# Side-chain substitutions in a minibinder against a DUF1400 protein

A helical surface that mixes exposed leucines and phenylalanines with charged side chains poses a double chemical problem. A binder has to shield the nonpolar groups from water while leaving each nearby charge either solvated or paired. The site examined here, on a DUF1400 domain-containing protein from Cyanophyceae, was such a surface.

Target sequence: MRLFSLLLRYGFASWVSAAIVFSSTSVFAAERVVLKYRAFRESIAIEDLTKFARTGEMSPDLRVNLALARQDPQTIRQSLTNTVTVDPILLDRFLNNALGELLLDEIGKTIHPPSRQANRQALRAAITLSARDRQLSLLEILQNYPTTDVEVEGDRLEAVYSQLRRLEGTLKNFLK

Starting binder sequence: MSEFEKEMSESMSMEDLELFLEYAEEFLKSKDISPEVREIVEDIAENIKNEIEIKEREAKLLQ

In silico complex, binder last:
């Protein structure tokens, strides 16, 4: 009796989440990161972050924006490029489940659209798309984020990597 | 609570269980939660608490 009721409630939540993922298969991908740190709020092109992550070279705008936000460039580069390994099918199942949605909400405190509306749905779509090659990084999540601007809380970036590491471990333990 | 959620919780470490309990409890502090969503998260939090108790008892028996 109660298991049937839970399946109906779970099925409703999954259906709503699936609709957002389906809509997010459009061509939208983030073009800018709005970096927020204390009093600073600065826009950084995703292309500049991508180049910095791959080469270590900062555009003039990126150098100024990280200095104003008091962010160490090497720390940011590692946070962008560190990867975790996940099974894409299990990850998708987890992120469409209420337990995984709690984790999405925590990551969403750091990475969110400017409106802060549909944070969970946008982040689920970005993570699912980023994990298609079984590897997941913060840079990929930002690149695949389904809004033109994506806001990042700069003082929480290390927490996001820690949360991705936990996700990796949790899913690997489940498969055992 | 779904079977998947129960199986996932059983596979989690003590550290991860405690962290997800904290996530659930923080979520429940919000006043903007529908009664249906609140009940789902309350069920998850209760299951996590039970799993923590089981793992604590198992750890004591192995001492």
């Amino acid at each position: 009796m109660r298991l049937f009721s839970l399946l109906l409630r779970y099925g409703f939540a999954s259906w709503v989440s699936a609709a957002i993922v389906f809509s997010s298969t459009s061509v939208f991908a983030a073009e800018r990161v709005v970096l927020k740190y204390r009093a600073f709020r600065e826009s950084i092109a995703i292309e500049d972050l991508t180049k910095f992550a791959r080469t270590g070279e900062m555009s003039p705008d990126l150098r100024v924006n990280l200095a104003l936000a008091r962010q160490d460039p090497q720390t940011i580069r590692q946070s962008l490029t560190n990867t975790v390994t996940v099974d894409p099918i299990l990850l998708d199942r987890f992120l469409n489940n209420a337990l995984g949605e709690l984790l999405l909400d925590e990551i969403g405190k750091t990475i969110h659209p400017p409106s802060r509306q549909a944070n969970r749905q946008a982040l689920r779509a970005a993570i699912t798309l980023s994990a298609r090659d079984r590897q997941l990084s913060l840079l990929e999540i930002l690149q695949n984020y389904p809004t033109t601007d994506v806001e990042v809380e700069g003082d929480r970036l290390e927490a996001v990597y820690s949360q991705l590491r936990r996700l990796e471990g949790t899913l690997k333990n489940f498969l055992k | 609570m779904s079977e998947f959620e129960k199986e996932m919780s059983e596979s989690m470490s003590m550290e991860d269980l405690e962290l997800f309990l904290e996530y659930a409890e923080e979520f429940l502090k919000s006043k903007d939660i529908s009664p249906e969503v609140r009940e789902i998260v309350e069920d998850i939090a209760e299951n996590i608490k039970n799993e923590i108790e089981i793992k604590e008892r198992e750890a004591k028996l192995l001492q």

Every structure and every effect on binding was predicted by computer, and none was measured.

The 63-residue binder met the target with three helices. From helix 1, Phe4 and Met8 lay against target Phe94 and Phe174, while binder Ser2 and Glu5 hydrogen-bonded to target Asn97. From helix 2, Phe20 covered target Phe94, Leu99 and Leu103, and binder Glu15 and Asp16 paired with target Arg166. From helix 3, Ile44 rested on target Ala98 and Leu99. Each candidate was made by substituting binder residues in the best design so far and was ranked against that design.

## The N-terminal aromatic residue and the acidic pair

The first candidate combined Phe4Arg with Asp16Gly and was strongly disfavored by the calculation. Binder Phe4 had nestled among target Leu90, Arg93, Phe94, Asn97 and Phe174, and binder Asp16 had formed a salt bridge to target Arg166 and a hydrogen bond to target Thr170. The candidate could not be placed reliably on the target. Arginine would bring charge into a largely nonpolar patch, and glycine would remove the salt bridge and might loosen helix 2, so either could have been responsible.

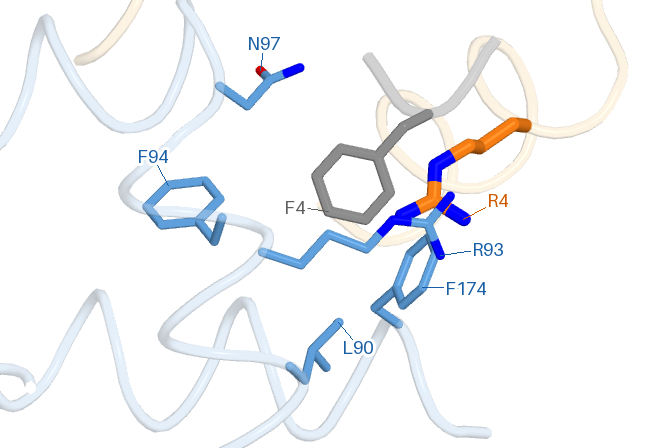
Phe4Arg is overlaid on the earlier pose, with the old side chain in gray, the new one in orange, and target Leu90, Arg93, Phe94, Asn97 and Phe174 in blue. The close-ups each come from a single predicted structure, whose polar contacts are dashed; the text counts only contacts that most of the models share.

Phe4Val with Glu15Tyr was also disfavored by a wide margin, and no dependable complex emerged. Valine kept binder position 4 nonpolar but was probably too short to fill the space of the ring. Tyrosine removed the charge with which binder Glu15 had paired with target Arg166. The two effects could not be separated.

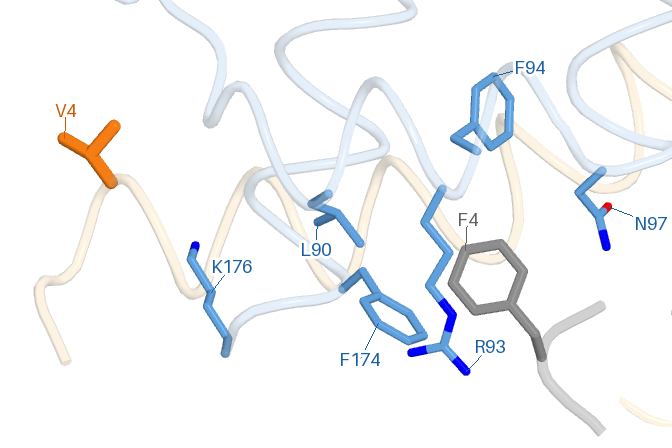
Phe4Val is overlaid on the earlier pose near target Leu90, Arg93, Phe94, Asn97 and Phe174.

## The margins of the nonpolar patch

When Ala24Glu in helix 2 was joined with Ile40Tyr in helix 3, the calculation heavily disfavored the result. Binder Ala24 had only grazed target Leu102, as binder Ile40 had target Ala98, yet the candidate had no well-defined position on the target. A carboxylate beside leucine or a bulky ring beside alanine may have been hard to accommodate.

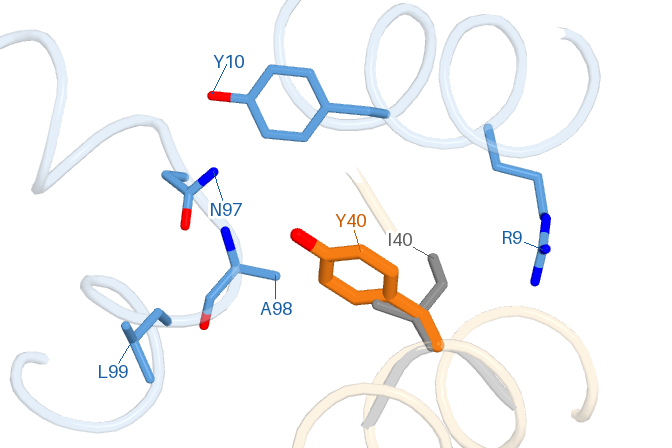
Ile40Tyr is superimposed on the earlier pose beside target Asn97, Ala98 and Leu99.

Met12His, a single substitution in the loop after helix 1, was strongly disfavored. The methionine had made only glancing contact with target Leu99 and Thr170, but with histidine the binding mode became uncertain. A rigid, polar ring may have suited this spot less than a flexible, nonpolar chain, although such light contacts hardly explained the size of the effect.

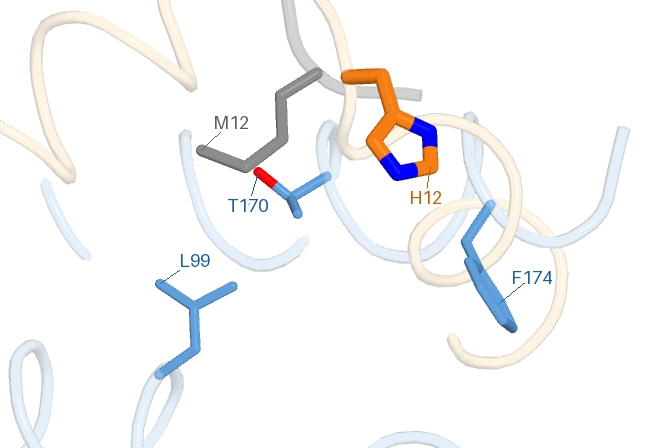
Met12His is shown on the earlier pose with target Leu99, Thr170 and Phe174.

Leu19Val, also made alone, was disfavored by a large margin. In helix 2, the leucine had leaned against target Arg166, the partner of the binder's acidic pair. Valine is shorter and less inclined to form a helix, but without a trustworthy model of the complex the cause remained unclear.

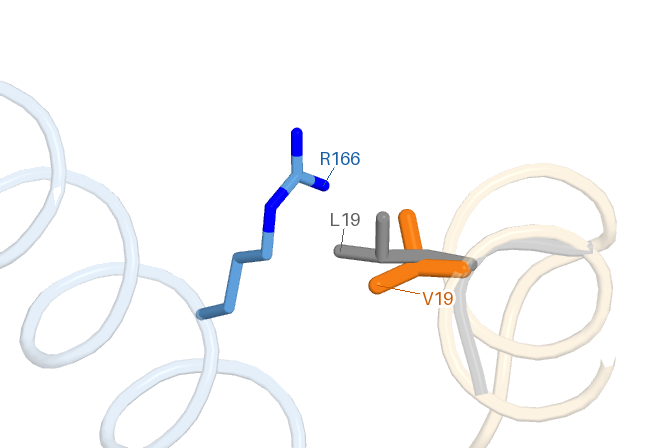
Leu19Val is shown on the earlier pose next to target Arg166.

## The contact faces of helices 1 and 2

For Glu7Asp with Tyr23Ile, the calculation came out strongly in favor of the unchanged design. Binder Glu7 had lain along target Phe174, and binder Tyr23 along target Glu106. The candidate's placement was unresolved. Both new side chains had less reach than the old ones and may have fallen short of those partners.

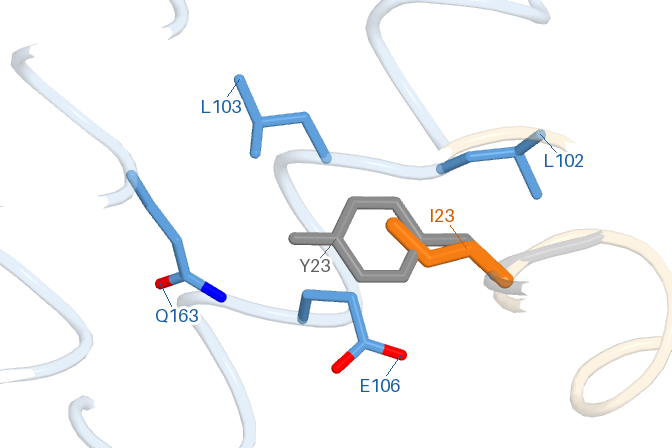
Tyr23Ile is overlaid on the earlier pose with target Leu102, Leu103, Glu106 and Gln163.

A candidate carrying Ser11Gln and Phe20Val was heavily disfavored and yielded no reliable complex. Binder Ser11 had merely brushed target Thr170, Asn173 and Phe174, whereas binder Phe20 had sat firmly on target Phe94, Leu99 and Leu103. A gap left by the missing ring was the more plausible cause, though the larger glutamine could also have contributed.

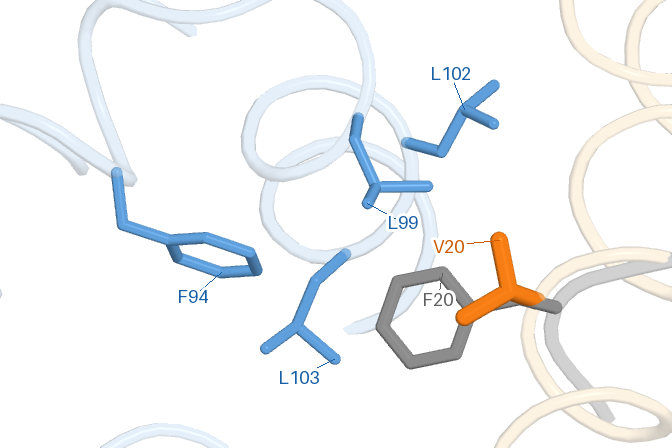
Phe20Val is superimposed on the earlier pose among target Phe94, Leu99, Leu102 and Leu103.

Met8Val and Glu36Phe together were strongly disfavored by the calculation. Binder Met8 had extended among target Phe94, Leu99, Thr170 and Phe174, while Glu36, on binder helix 3, had no lasting contact with the target. The new arrangement was too uncertain to interpret, but a short, branched valine probably could not follow the path of the methionine.

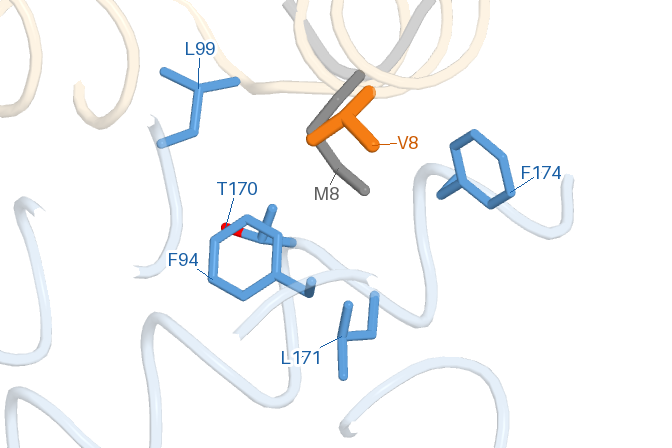
Met8Val is shown with target Phe94, Leu99, Thr170, Leu171 and Phe174.

Phe20Ile with Phe27Val replaced both phenylalanines of helix 2, and the calculation disfavored the pair by a wide margin. Binder Phe20 had covered target Phe94, Leu99 and Leu103, and binder Phe27 had rested on target Leu102. No credible binding mode remained. Nonpolar character alone was apparently insufficient, although neither substitution was isolated.

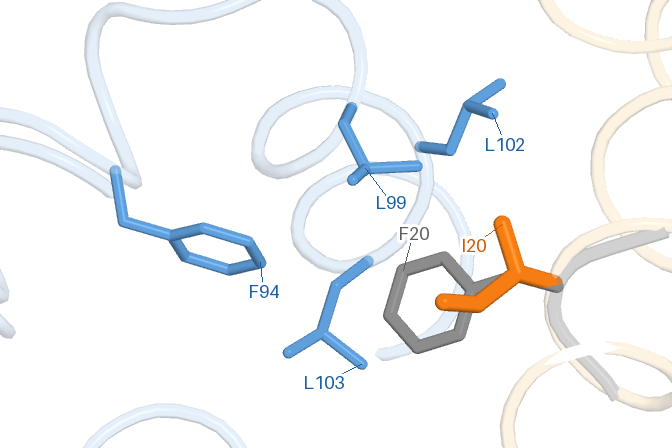
Phe20Ile is overlaid on the earlier pose among target Phe94, Leu99, Leu102 and Leu103.

Tyr23Leu with Glu36Val was strongly disfavored, leaving the starting sequence as the best design so far. This candidate also could not be positioned with confidence. Because binder Glu36 had no stable partner on the target, the likelier cause was the loss of the tyrosine ring from target Glu106, though valine might also have weakened helix 3.

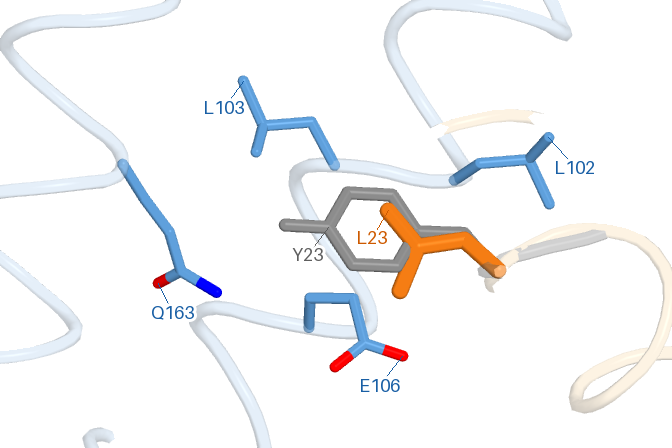
Tyr23Leu is shown on the earlier pose with target Leu102, Leu103, Glu106 and Gln163.

## Helices 2 and 3 along the charged rim

Val37Arg, a single substitution in helix 3, was strongly favored by the calculation. The valine had made no persistent contact, whereas the arginine formed a salt bridge with target Glu101, and binder Val41 settled against target Leu102. The long, cationic side chain probably helped to fix helix 3 on the target, outweighing the nearby positive charge of target Arg120. This candidate became the best design so far, and Arg37 was carried forward.

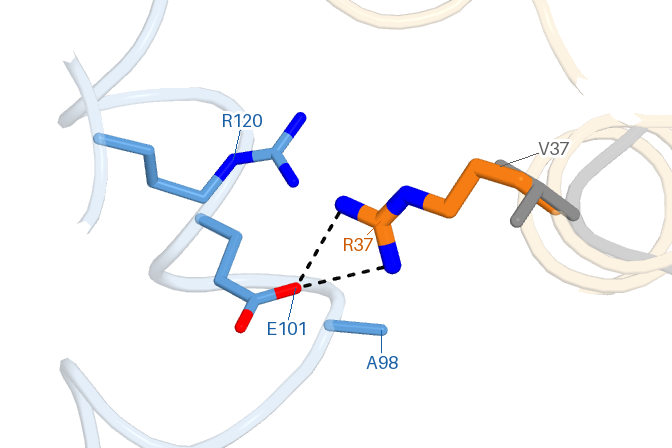
Val37Arg is shown with target Ala98, Glu101 and Arg120.

On that background, Tyr23Glu with Ala24Gly was heavily disfavored. Binder Glu23 gained a salt bridge to target Arg166 but still lay against target Glu106, now setting acid beside acid. Binder Gly24 grazed target Leu102 as the alanine had, and binder Asp16 lost its hydrogen bond to target Thr170. Charge repulsion, loss of the ring and a more flexible helix may together have cost more than the new salt bridge returned.

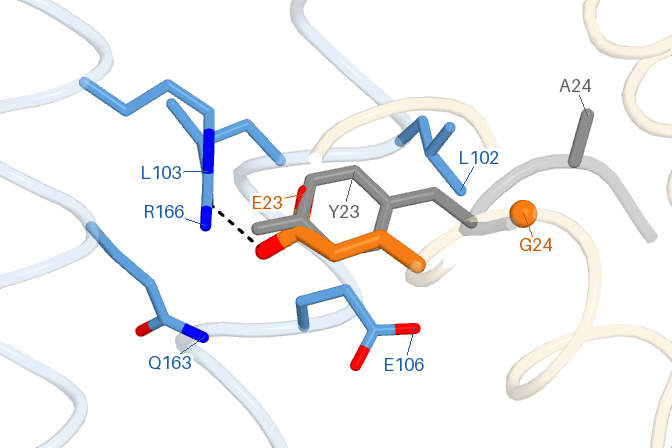
Tyr23Glu and Ala24Gly are shown with target Leu102, Leu103, Glu106, Gln163 and Arg166.

Leu19Val returned alongside Ile40Ala, and the calculation favored the pair. Binder Val19 kept the leucine's contact with target Arg166, binder Ala40 skimmed target Ala98 as the isoleucine had, and binder Phe20 now reached target Arg166 too. Since Leu19Val alone had been strongly disfavored in the starting design, its effect appeared to depend on context. Binder Arg37 may have made it tolerable, or Ile40Ala may have supplied the gain. Both substitutions entered the best design so far.

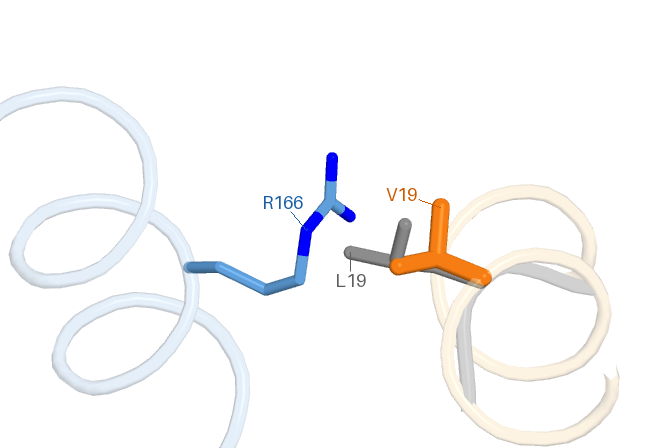
Leu19Val is shown beside target Arg166.

The combination of Tyr23Gln and Ile48Val was disfavored by a large margin. Binder Tyr23 had by now spanned target Leu103 and Glu106, and glutamine retained only the latter. Val48, on binder helix 3, stayed at the fringe of target Leu99, like the isoleucine before it. Binder Glu15 also lost its salt bridge to target Arg166, and binder Ile44 its contact with target Ala98. The pattern suggested that the tyrosine ring helped to seat helix 2, although it had never been replaced on its own.

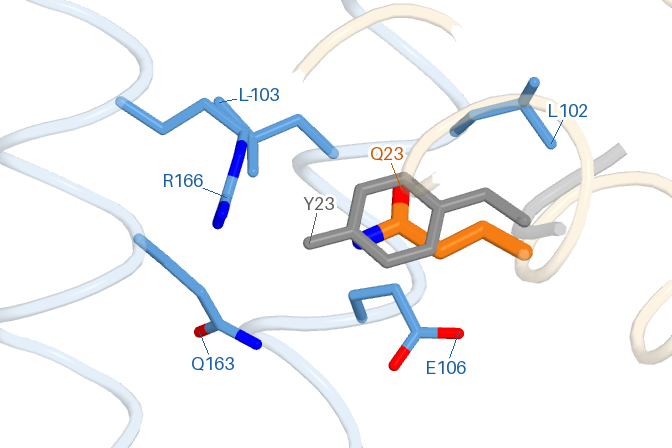
Tyr23Gln is shown with target Leu102, Leu103, Glu106, Gln163 and Arg166.

## Helix 1 and the surface around target Leu102

Phe4Tyr and Phe27Tyr each added a hydroxyl group, and together they were strongly disfavored. The binder adopted a different pose. Its Tyr4 had no sustained contact with the target, having left the patch around target Phe94 and Phe174. Binder Tyr27 exchanged target Leu102 for a hydrogen bond to target Glu106 and contact with target Arg166. The cost of burying a hydroxyl at position 4, the new polar contact at position 27, or both may have driven the shift.

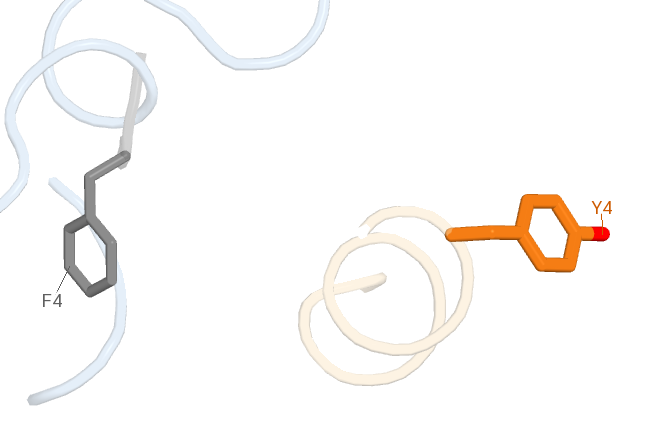
Phe4Tyr is shown with the old binder laid onto the new pose and no target residue near enough to be drawn.

With Ser11Trp and Val41Asp, the candidate was again heavily disfavored. Binder Trp11 kept the serine's contact with target Phe174 and added target Lys176, but binder Asp41 scarcely reached target Leu102, on which the valine had rested. Although binder Phe27 gained contact with target Lys109, binder Glu5 lost a hydrogen bond to target Asn97 and binder Ile44 came away from target Leu99. A carboxylate facing leucine plausibly unsettled helix 3, but a penalty from the bulky tryptophan could not be excluded.

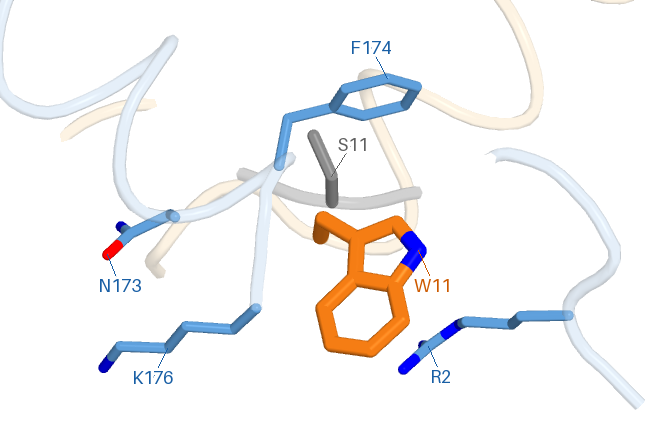
Ser11Trp is shown near target Asn173, Phe174 and Lys176, with the old binder laid onto the new pose.

Met8Phe with Val19Gln was disfavored by the calculation, though less severely. Binder Phe8 kept the methionine's partners and added target Leu171. Binder Gln19 made only faint contact with target Arg166, against which the valine had sat, and binder Phe20 lost that arginine as well. Elsewhere, binder Glu15 came to lie against target Arg166, and binder Tyr23 hydrogen-bonded to target Gln163. The added contacts did not compensate, perhaps because the arginine lost nonpolar cover or because the rigid ring fitted less well than methionine.

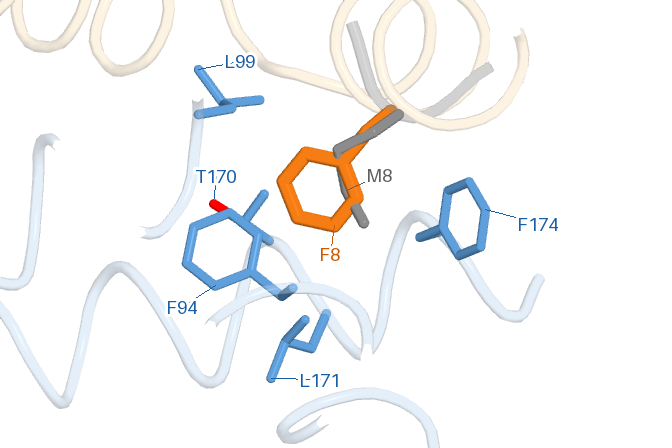
Met8Phe is shown among target Phe94, Leu99, Thr170, Leu171 and Phe174.

Glu5Ala and Phe27Ala together were favored by the calculation, and both were kept. Binder Glu5 had lain against target Asn97 and hydrogen-bonded to it and to the backbone of target Ala98, whereas alanine only brushed target Asn97 and Leu99. Binder Ala27 likewise kept little of the ring's contact with target Leu102. However, binder Tyr23 now covered that leucine, and binder Met12 closed onto target Leu99 and Thr170. The smaller side chains may have let other residues sit closer, but neither substitution could be credited alone.

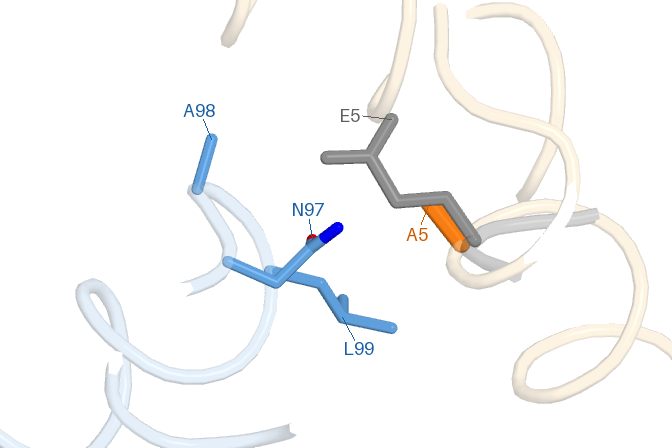
Glu5Ala is shown with target Asn97, Ala98 and Leu99.

## The whole interface

The best design overall carried Glu5Ala, Leu19Val, Phe27Ala, Val37Arg and Ile40Ala. It was strongly favored over the starting design, and its interface was predicted with confidence. In this model, binder Arg37 formed salt bridges with target Glu101 and Asp105 while lying against target Arg120.

Final binder sequence: MSEFAKEMSESMSMEDLEVFLEYAEEALKSKDISPERREAVEDIAENIKNEIEIKEREAKLLQ

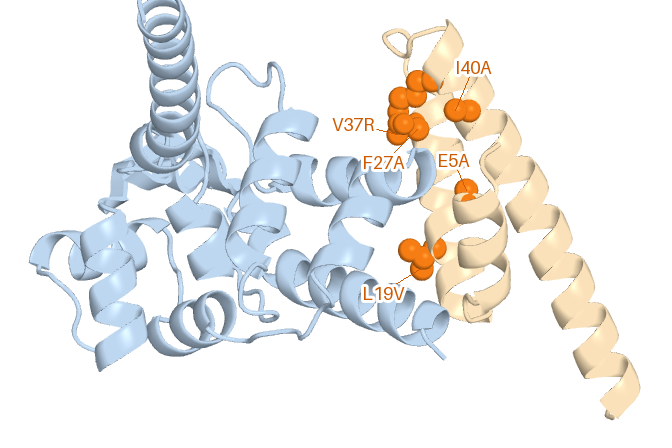
The final complex is shown with the target in pale blue, the binder in pale orange, and the side chains that differ from the start as orange spheres.

The predictions favored a binder that covered the target's Phe94, Leu99, Leu103 and Phe174 with large nonpolar side chains: phenylalanine at binder positions 4 and 20, and methionine at 8 and 12. Binder Tyr23 extended this cover from target Leu102 and Leu103 to target Glu106, and binder Val41 and Ile44 added aliphatic contacts from helix 3. At the rim, the favored designs matched charges, with acids at binder positions 15 and 16 facing target Arg166 and arginine at 37 facing target Glu101 and Asp105. That arginine was the only gain traced to a single substitution, and most other preferences were inferred from paired changes.

Small side chains were compatible with better predicted binding at binder positions 5, 27 and 40, as was valine at 19 in the presence of Arg37 and Ala40. The calculation disfavored candidates that shrank the rings at binder positions 4, 20 or 23, made position 4 polar, replaced the methionine at 8 or 12, removed an acid facing target Arg166, or set an acid against target Leu102 or Glu106. Extra contacts did not improve predicted binding when they came with such changes.